# Antibody Fv interface on an iron-molybdenum cofactor biosynthesis domain protein

The target is the dinitrogenase iron-molybdenum cofactor biosynthesis domain-containing protein from Hadesarchaea archaeon.

Target sequence: MRRERRRYIVVRFEHGGIVKRVGERSGCEVSVVRELQPDGLVLGCRHTDLPKVREALKELGVEVLGVSGTIRKAVRKFWSGNAGK

Starting design, VH then VL, each chain numbered sequentially as shown: VH: DVQLQESGPSLVKPSQTLSLTCSVTGDSVTRRGWSWIRKFPGNRLEYMGYVLRSGSTYYNPSLKSRISITRDTSKNQYYLDLNSVTTEDTATYYCANSILSYWGQGTLVTVSA VL: DIVLTQSPATLSVTPGNSVSLSCRASQSILINLHWYQQKSHESPRLLIKFASSLASGIPSRFSGSGSGTDFTLSINSVETEDFGMYFCQQNYDDNTTFGGGTKLEIK

The structures and outcomes given here are all computed predictions; none was measured in an experiment.

## VL CDR1 at position 30

Against the target, the VL p.Leu30Val variant was predicted to perform worse than the running best, which at this point was the starting design. Leu30 sat in CDR1, only marginally in touch with target Val19 and Val30. Val30 of VL packed against target Ser31 instead, while VL Asp94 lost its packing on target Arg21. A short hydrophobic side chain probably gains little from a polar serine. The starting design was kept.

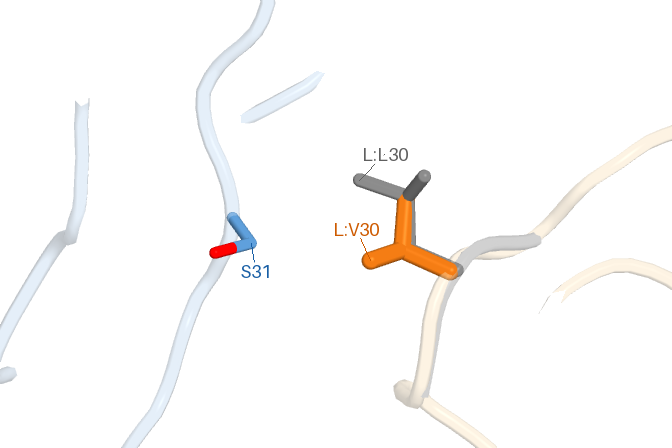
Close-up of VL p.Leu30Val with target Ser31, the old side chain in gray, the new one in orange and the target in blue. Dashes in these pictures mark polar contacts in a single prediction; some don't hold up in repeat predictions, and the text doesn't count them.

## Contacts shared by both chains

The variant combining VH p.Ser98Ala, VL p.Asn32Glu and VL p.Asp94Arg was predicted to lose a great deal of affinity for the target. In the starting design, the side chain of VH Ser98 (CDR3) hydrogen-bonded to the backbone of target Glu14. VL Asn32 (CDR1) made slight contact with target Val19 and Val30's neighbour Val32, and VL Asp94 (CDR3) formed a salt bridge with target Arg21. The model could not place the new side chains reliably. Alanine cannot make the serine's side-chain hydrogen bond, which may have contributed, but the three effects cannot be separated. The starting design stayed the running best.

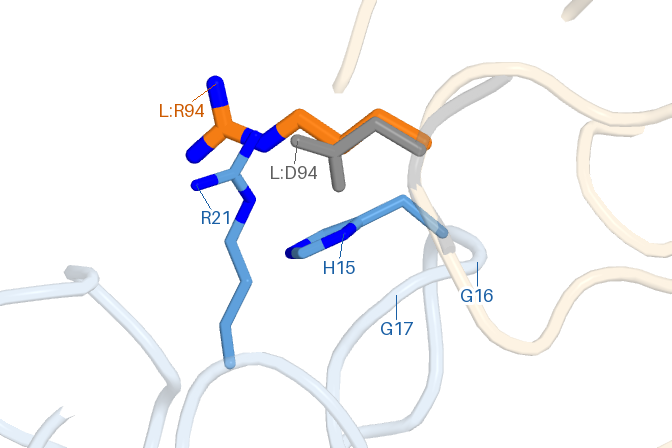
Close-up of VL p.Asp94Arg with target His15, Gly16, Gly17 and Arg21.

The way I see it, VL p.Lys49Tyr, p.Tyr92Gln and p.Asp94Tyr together were a large predicted loss for binding. Lys49, a framework residue, had paired with target Glu35, Tyr92 had packed on target Lys20, and Asp94 had paired with target Arg21. No trustworthy interface was modelled for the replacements. Tyrosine is uncharged, so neither salt bridge could have survived, a likely but unproven cause. The starting design remained in place.

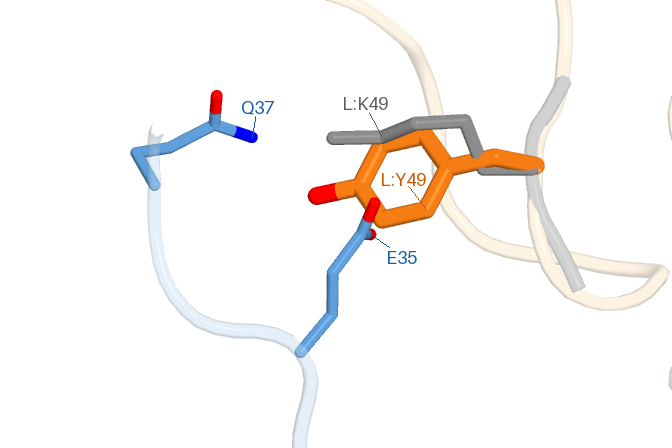
Close-up of VL p.Lys49Tyr with target Glu35 and Gln37.

Against the target, the variant with VH p.Arg53Asn, VL p.Tyr92Trp and VL p.Asp94Arg was predicted to perform far worse than the running best. VH Arg53, in CDR2, had formed salt bridges with target Glu14 and Glu63 despite lying close to the like-charged Arg12, and its backbone had hydrogen-bonded to Glu14. VL Tyr92 and Asp94 had met Lys20 and Arg21 on the target. The new contacts could not be modelled with confidence. Uncharged asparagine could not keep the arginine's salt bridges, which may be part of the explanation, though the variant does not isolate it. Nothing was carried forward.

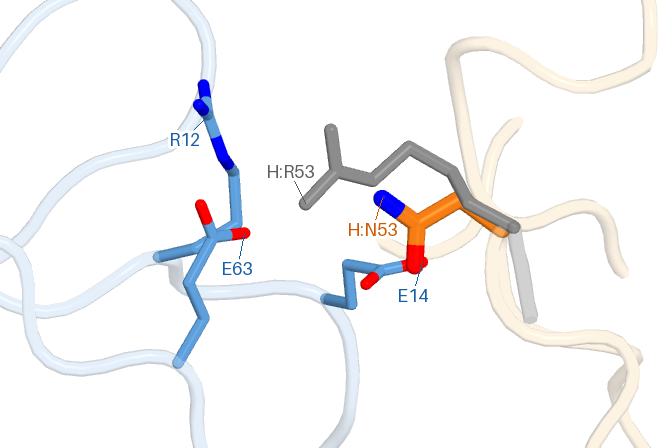
Close-up of VH p.Arg53Asn with target Arg12, Glu14 and Glu63.

## The CDR3 loops of VH and VL

The VH p.Ser98Lys variant was predicted to lose much of its affinity for the target. Ser98 had used its side chain to hydrogen-bond to the backbone of target Glu14, and the position of the lysine was too uncertain to assign it contacts. Lysine could in principle attract Glu14, so charge alone does not account for the result; its much greater size may have been the difficulty. The starting design was retained.

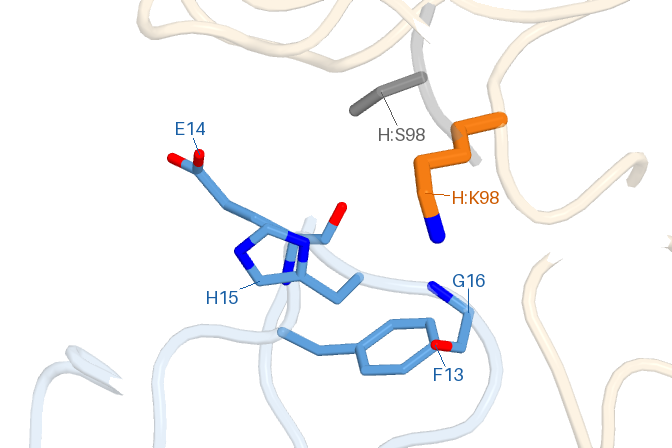
Close-up of VH p.Ser98Lys with target Phe13, Glu14, His15 and Gly16.

The way I see it, VL p.Asn91Phe was a predicted loss for binding. Asn91 had packed on target Gly16 and shared a backbone-to-backbone hydrogen bond with target Gly17. The phenylalanine's contacts were not resolved. Its bulk may have crowded this glycine-lined spot. The running best did not change.

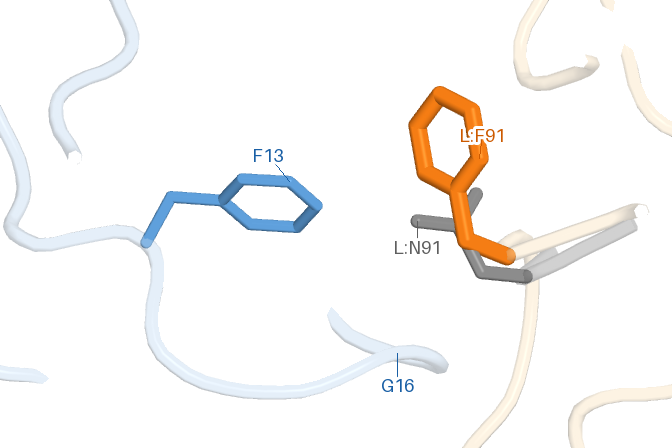
Close-up of VL p.Asn91Phe with target Phe13 and Gly16.

Against the target, the VH p.Ile99Pro variant was predicted to perform worse than the running best. Ile99 had packed on target Phe13 and Glu14 from CDR3; the model gave no dependable contacts for proline. Proline is smaller and more rigid than isoleucine, so it may have covered the same surface less well. The starting design was still the one to build on.

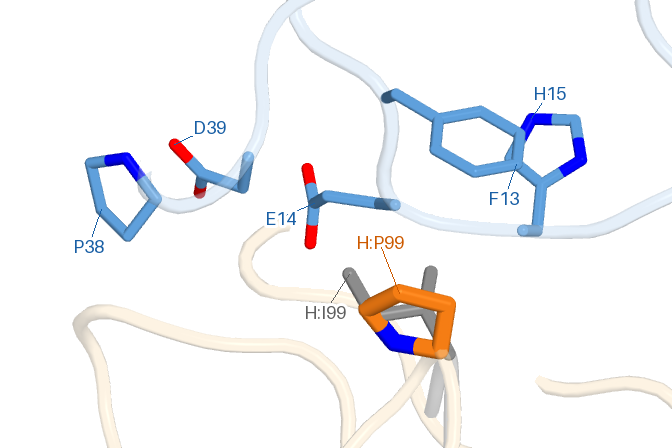
Close-up of VH p.Ile99Pro with target Phe13, Glu14, His15, Pro38 and Asp39.

## VL Asp93 and target Lys20

The VL p.Asp93Thr variant was predicted to lose affinity for the target. Asp93, in CDR3, had packed on target Lys20 and formed a salt bridge with it. Threonine's contacts were uncertain, but it has no negative charge to offer the lysine, which probably explains the loss. The aspartate was kept.

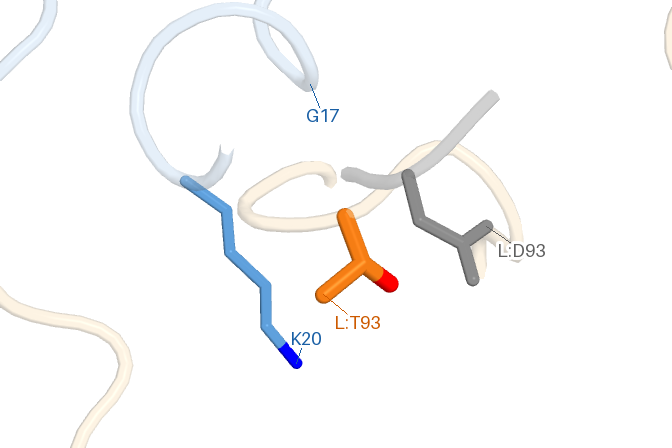
Close-up of VL p.Asp93Thr with target Gly17 and Lys20.

The way I see it, VL p.Asp93Ile was a large predicted loss for binding. It removed the same salt bridge with target Lys20, and again the new contacts could not be trusted. Isoleucine lacks threonine's polarity as well as aspartate's charge, so it was probably an even poorer neighbour for a lysine. Asp93 stayed in the running best.

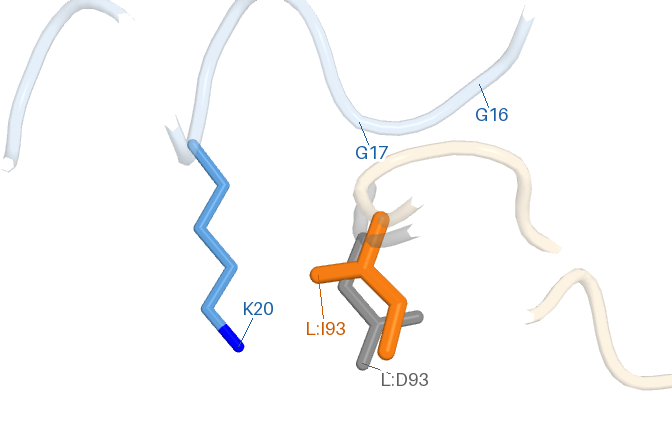
Close-up of VL p.Asp93Ile with target Gly16, Gly17 and Lys20.

## VL Phe50 and its neighbours

Against the target, the VL p.Phe50Tyr variant was predicted to perform worse than the running best. Phe50, in CDR2, had packed on target Phe13, Val32, Glu35 and Leu41. Tyrosine kept all of these except Phe13. The added hydroxyl probably suited this mostly nonpolar patch less well than a plain aromatic ring. Phenylalanine was retained.

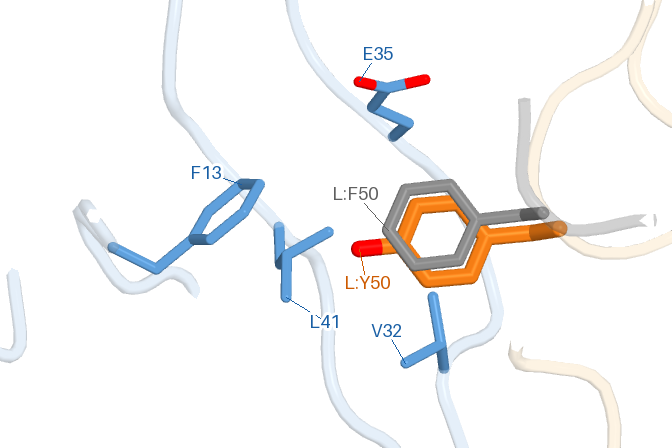
Close-up of VL p.Phe50Tyr with target Phe13, Val32, Glu35 and Leu41.

The variant with VL p.Phe50Met, p.Asp93Asn and p.Asp94Asn was predicted to lose a large amount of affinity for the target. Phe50 had covered the nonpolar patch, while Asp93 and Asp94 had formed salt bridges with target Lys20 and Arg21. The substituted side chains had no clear modelled contacts. Asparagine is neutral, so both charge pairings were removed, a plausible cause that cannot be separated from the change at Phe50. The starting design held its place.

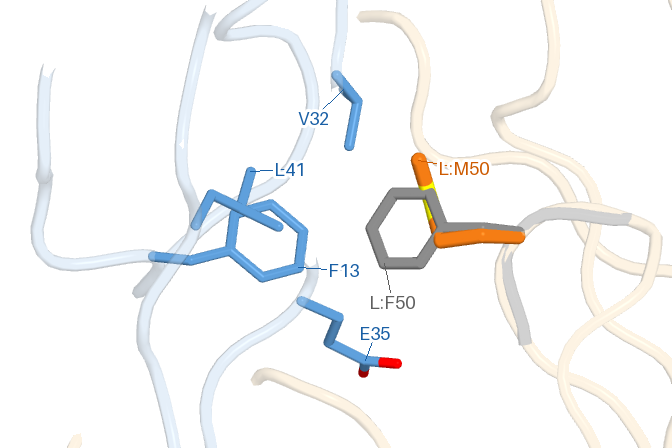
Close-up of VL p.Phe50Met with target Phe13, Val32, Glu35 and Leu41.

The way I see it, VH p.Tyr50Leu with VL p.Leu30Ile and p.Lys49Glu was a large predicted loss for binding. VH Tyr50 (CDR2) had packed on target His15, VL Leu30 had made only slight contact, and VL Lys49 had paired with target Glu35. The model left the new contacts unresolved. Glutamate at position 49 would set like charges near each other, so repulsion from Glu35 may have contributed, although the other two changes could matter too. None of the three was adopted.

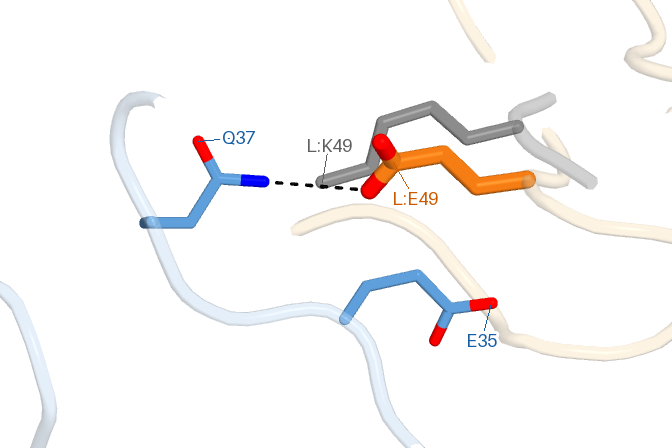
Close-up of VL p.Lys49Glu with target Glu35 and Gln37.

## VL CDR1 beside the Val30 strand

Against the target, the VL p.Leu30Gln variant was predicted to perform better than the running best. Where Leu30 had made only marginal contact with target Val19 and Val30, the glutamine side chain hydrogen-bonded to the backbone of Val30 and packed on Ser31. A polar side chain probably suits this strand because it can bond to the backbone, which leucine and valine cannot do. This variant became the running best.

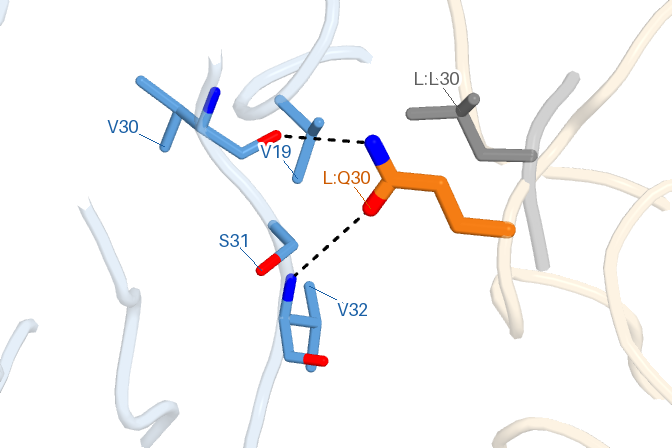
Close-up of VL p.Leu30Gln with target Val19, Val30, Ser31 and Val32.

## VH CDR3 and the surface around Glu35

The variant with VH p.Ile99Arg, VL p.Ile31Thr and VL p.Asn91Ser was predicted to gain affinity for the target. VH Ile99 had packed on target Phe13 and Glu14. Arg99 formed a salt bridge with Glu35, packed on Glu14 and Glu35, and hydrogen-bonded through its side chain to the backbones of Glu14, Leu36, Pro38 and Gly40. VL Thr31 gave up isoleucine's packing on Val32, and Ser91 kept the backbone hydrogen bond with Gly17 but not the packing on Gly16. Elsewhere, VH Leu52 gained packing on Phe13, Arg53 exchanged its Glu63 salt bridge for one with Asp39 and no longer packed on Glu14, and Ser98 lost its hydrogen bond. Arginine's positive charge and hydrogen-bonding capacity probably suited this surface, but the three changes were not separated. All three were carried forward.

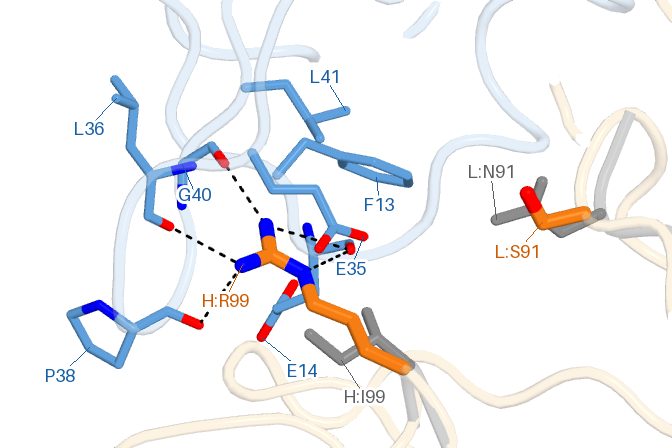
Close-up of VH p.Ile99Arg and VL p.Asn91Ser with target Phe13, Glu14, Glu35, Leu36, Pro38, Gly40 and Leu41.

The way I see it, VH p.Arg53Tyr and p.Arg99His with VL p.Asp94Glu were a predicted loss for binding. Tyr53 kept the backbone hydrogen bond to target Glu14 and gained one from its side chain to the backbone of Arg12, but lost the salt bridge with Asp39. His99 still bonded to the backbone of Glu14 and added a hydrogen bond to Gln37, yet lost the salt bridge with Glu35 and the bonds to Leu36, Pro38 and Gly40. Glu94 kept its salt bridge with Arg21 and packed on Gly17, while VH Arg32 gained contacts with Gln37 and Pro38. The two lost salt bridges probably outweighed the gains, though no single change can be blamed. The running best was unchanged.

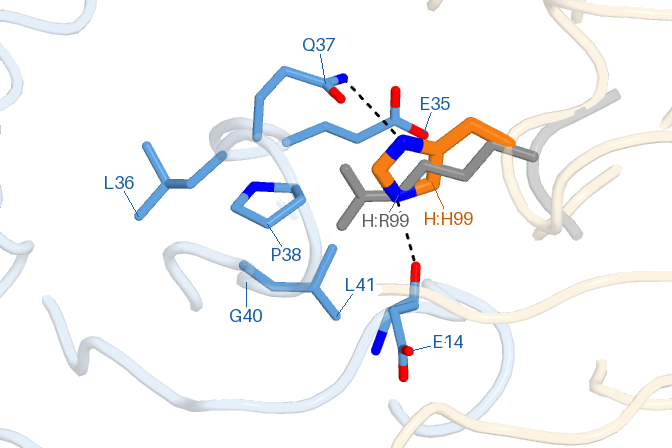
Close-up of VH p.Arg99His with target Glu14, Glu35, Leu36, Gln37, Pro38, Gly40 and Leu41.

Against the target, the VH p.Arg99Gly variant was predicted to perform worse than the running best. Glycine came only marginally near target Phe13, and every arginine contact at this position disappeared. VH Arg53 regained its packing on Glu14 and its salt bridge with Glu63, and VL Lys49 packed on Glu35, but VH Leu52 lost Phe13. With no side chain, glycine could not replace the arginine's bonds, the likely reason for the loss. Arg99 was kept.

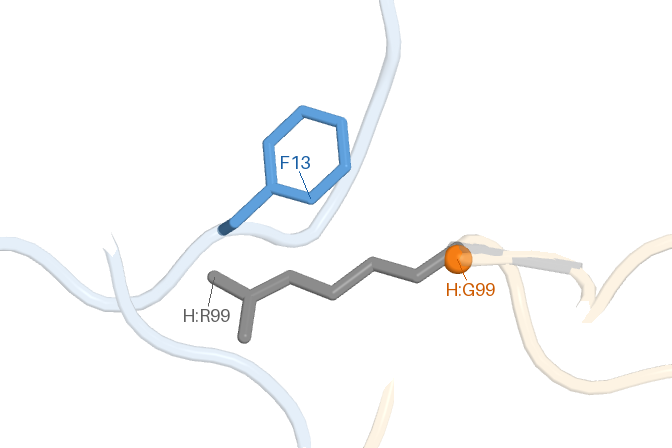
Close-up of VH p.Arg99Gly with target Phe13.

## VL CDR3 beside target Lys20 and Arg21

The VL p.Asp94Arg variant was predicted to gain affinity for the target. Asp94 had held a salt bridge with target Arg21; Arg94 packed on that same residue despite the like charge. Arginine's longer side chain may offer more packing surface, but the contacts do not really explain why this outweighed a lost salt bridge. The variant became the running best.

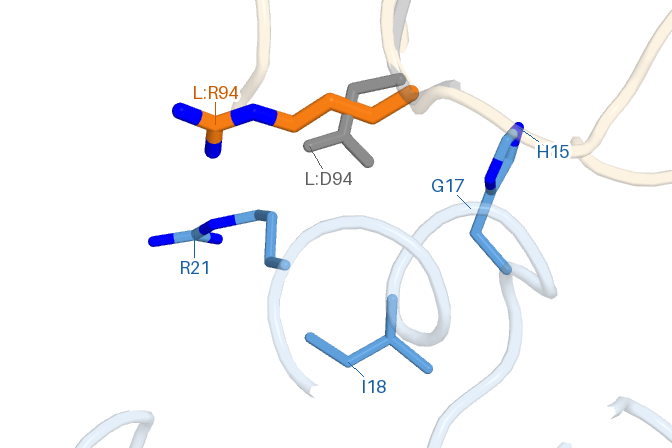
Close-up of VL p.Asp94Arg with target His15, Gly17, Ile18 and Arg21.

The way I see it, VL p.Tyr92Asp was a large predicted loss for binding. Tyr92 had packed on target Val19 and Lys20, whereas aspartate only grazed those two and Gly17. The loss of a broad aromatic surface probably mattered more than any attraction between aspartate and Lys20. Tyr92 was kept.

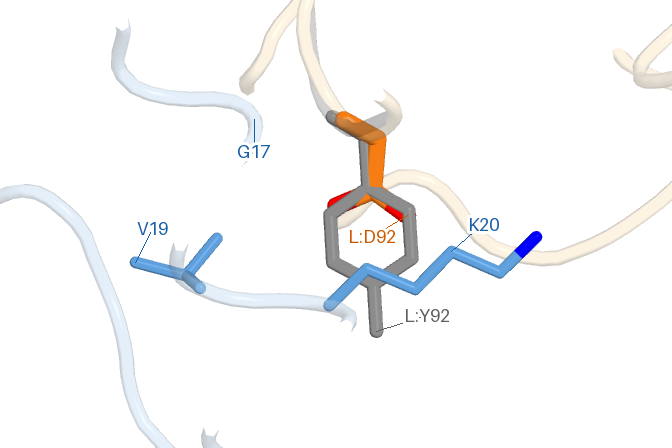
Close-up of VL p.Tyr92Asp with target Gly17, Val19 and Lys20.

## The final design

The overall best was the VL p.Asp94Arg variant, which also carried VH Arg99 and VL Gln30, Thr31 and Ser91. It was predicted to bind far better than the starting design, with a confidently modelled interface.

Final design, VH then VL: VH: DVQLQESGPSLVKPSQTLSLTCSVTGDSVTRRGWSWIRKFPGNRLEYMGYVLRSGSTYYNPSLKSRISITRDTSKNQYYLDLNSVTTEDTATYYCANSRLSYWGQGTLVTVSA VL: DIVLTQSPATLSVTPGNSVSLSCRASQSIQTNLHWYQQKSHESPRLLIKFASSLASGIPSRFSGSGSGTDFTLSINSVETEDFGMYFCQQSYDRNTTFGGGTKLEIK

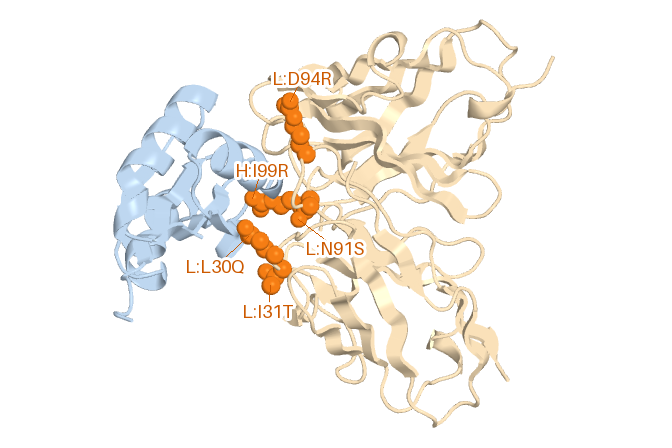
The whole final complex, with the target in pale blue, the binder in pale orange and the side chains that differ from the start as orange spheres.

## What this target wants from a binder

The predictions favored a long, basic side chain at VH position 99, where arginine reached Glu35 and nearby backbone; glycine there was worse on its own, and histidine was worse alongside other changes. VH Arg53 also met acidic residues, but its replacements were only tried in combinations. VH Tyr50 and Leu52 supplied packing on His15, Phe13 and Glu14.

On VL, the predictions favored polar glutamine at position 30, a plain aromatic ring at 50, an aromatic at 92 and a negative charge at 93 facing Lys20. Position 91 appeared to favor a small residue, though serine arrived there with other changes. Arginine at 94 helped in the later design, but its two earlier appearances came in losing combinations, so that preference may depend on context.

The predictions advised against neutral residues at VL position 93, bulk at VL position 91 and lysine at VH position 98. The role of VL Lys49 remained unsettled, because it was never changed alone.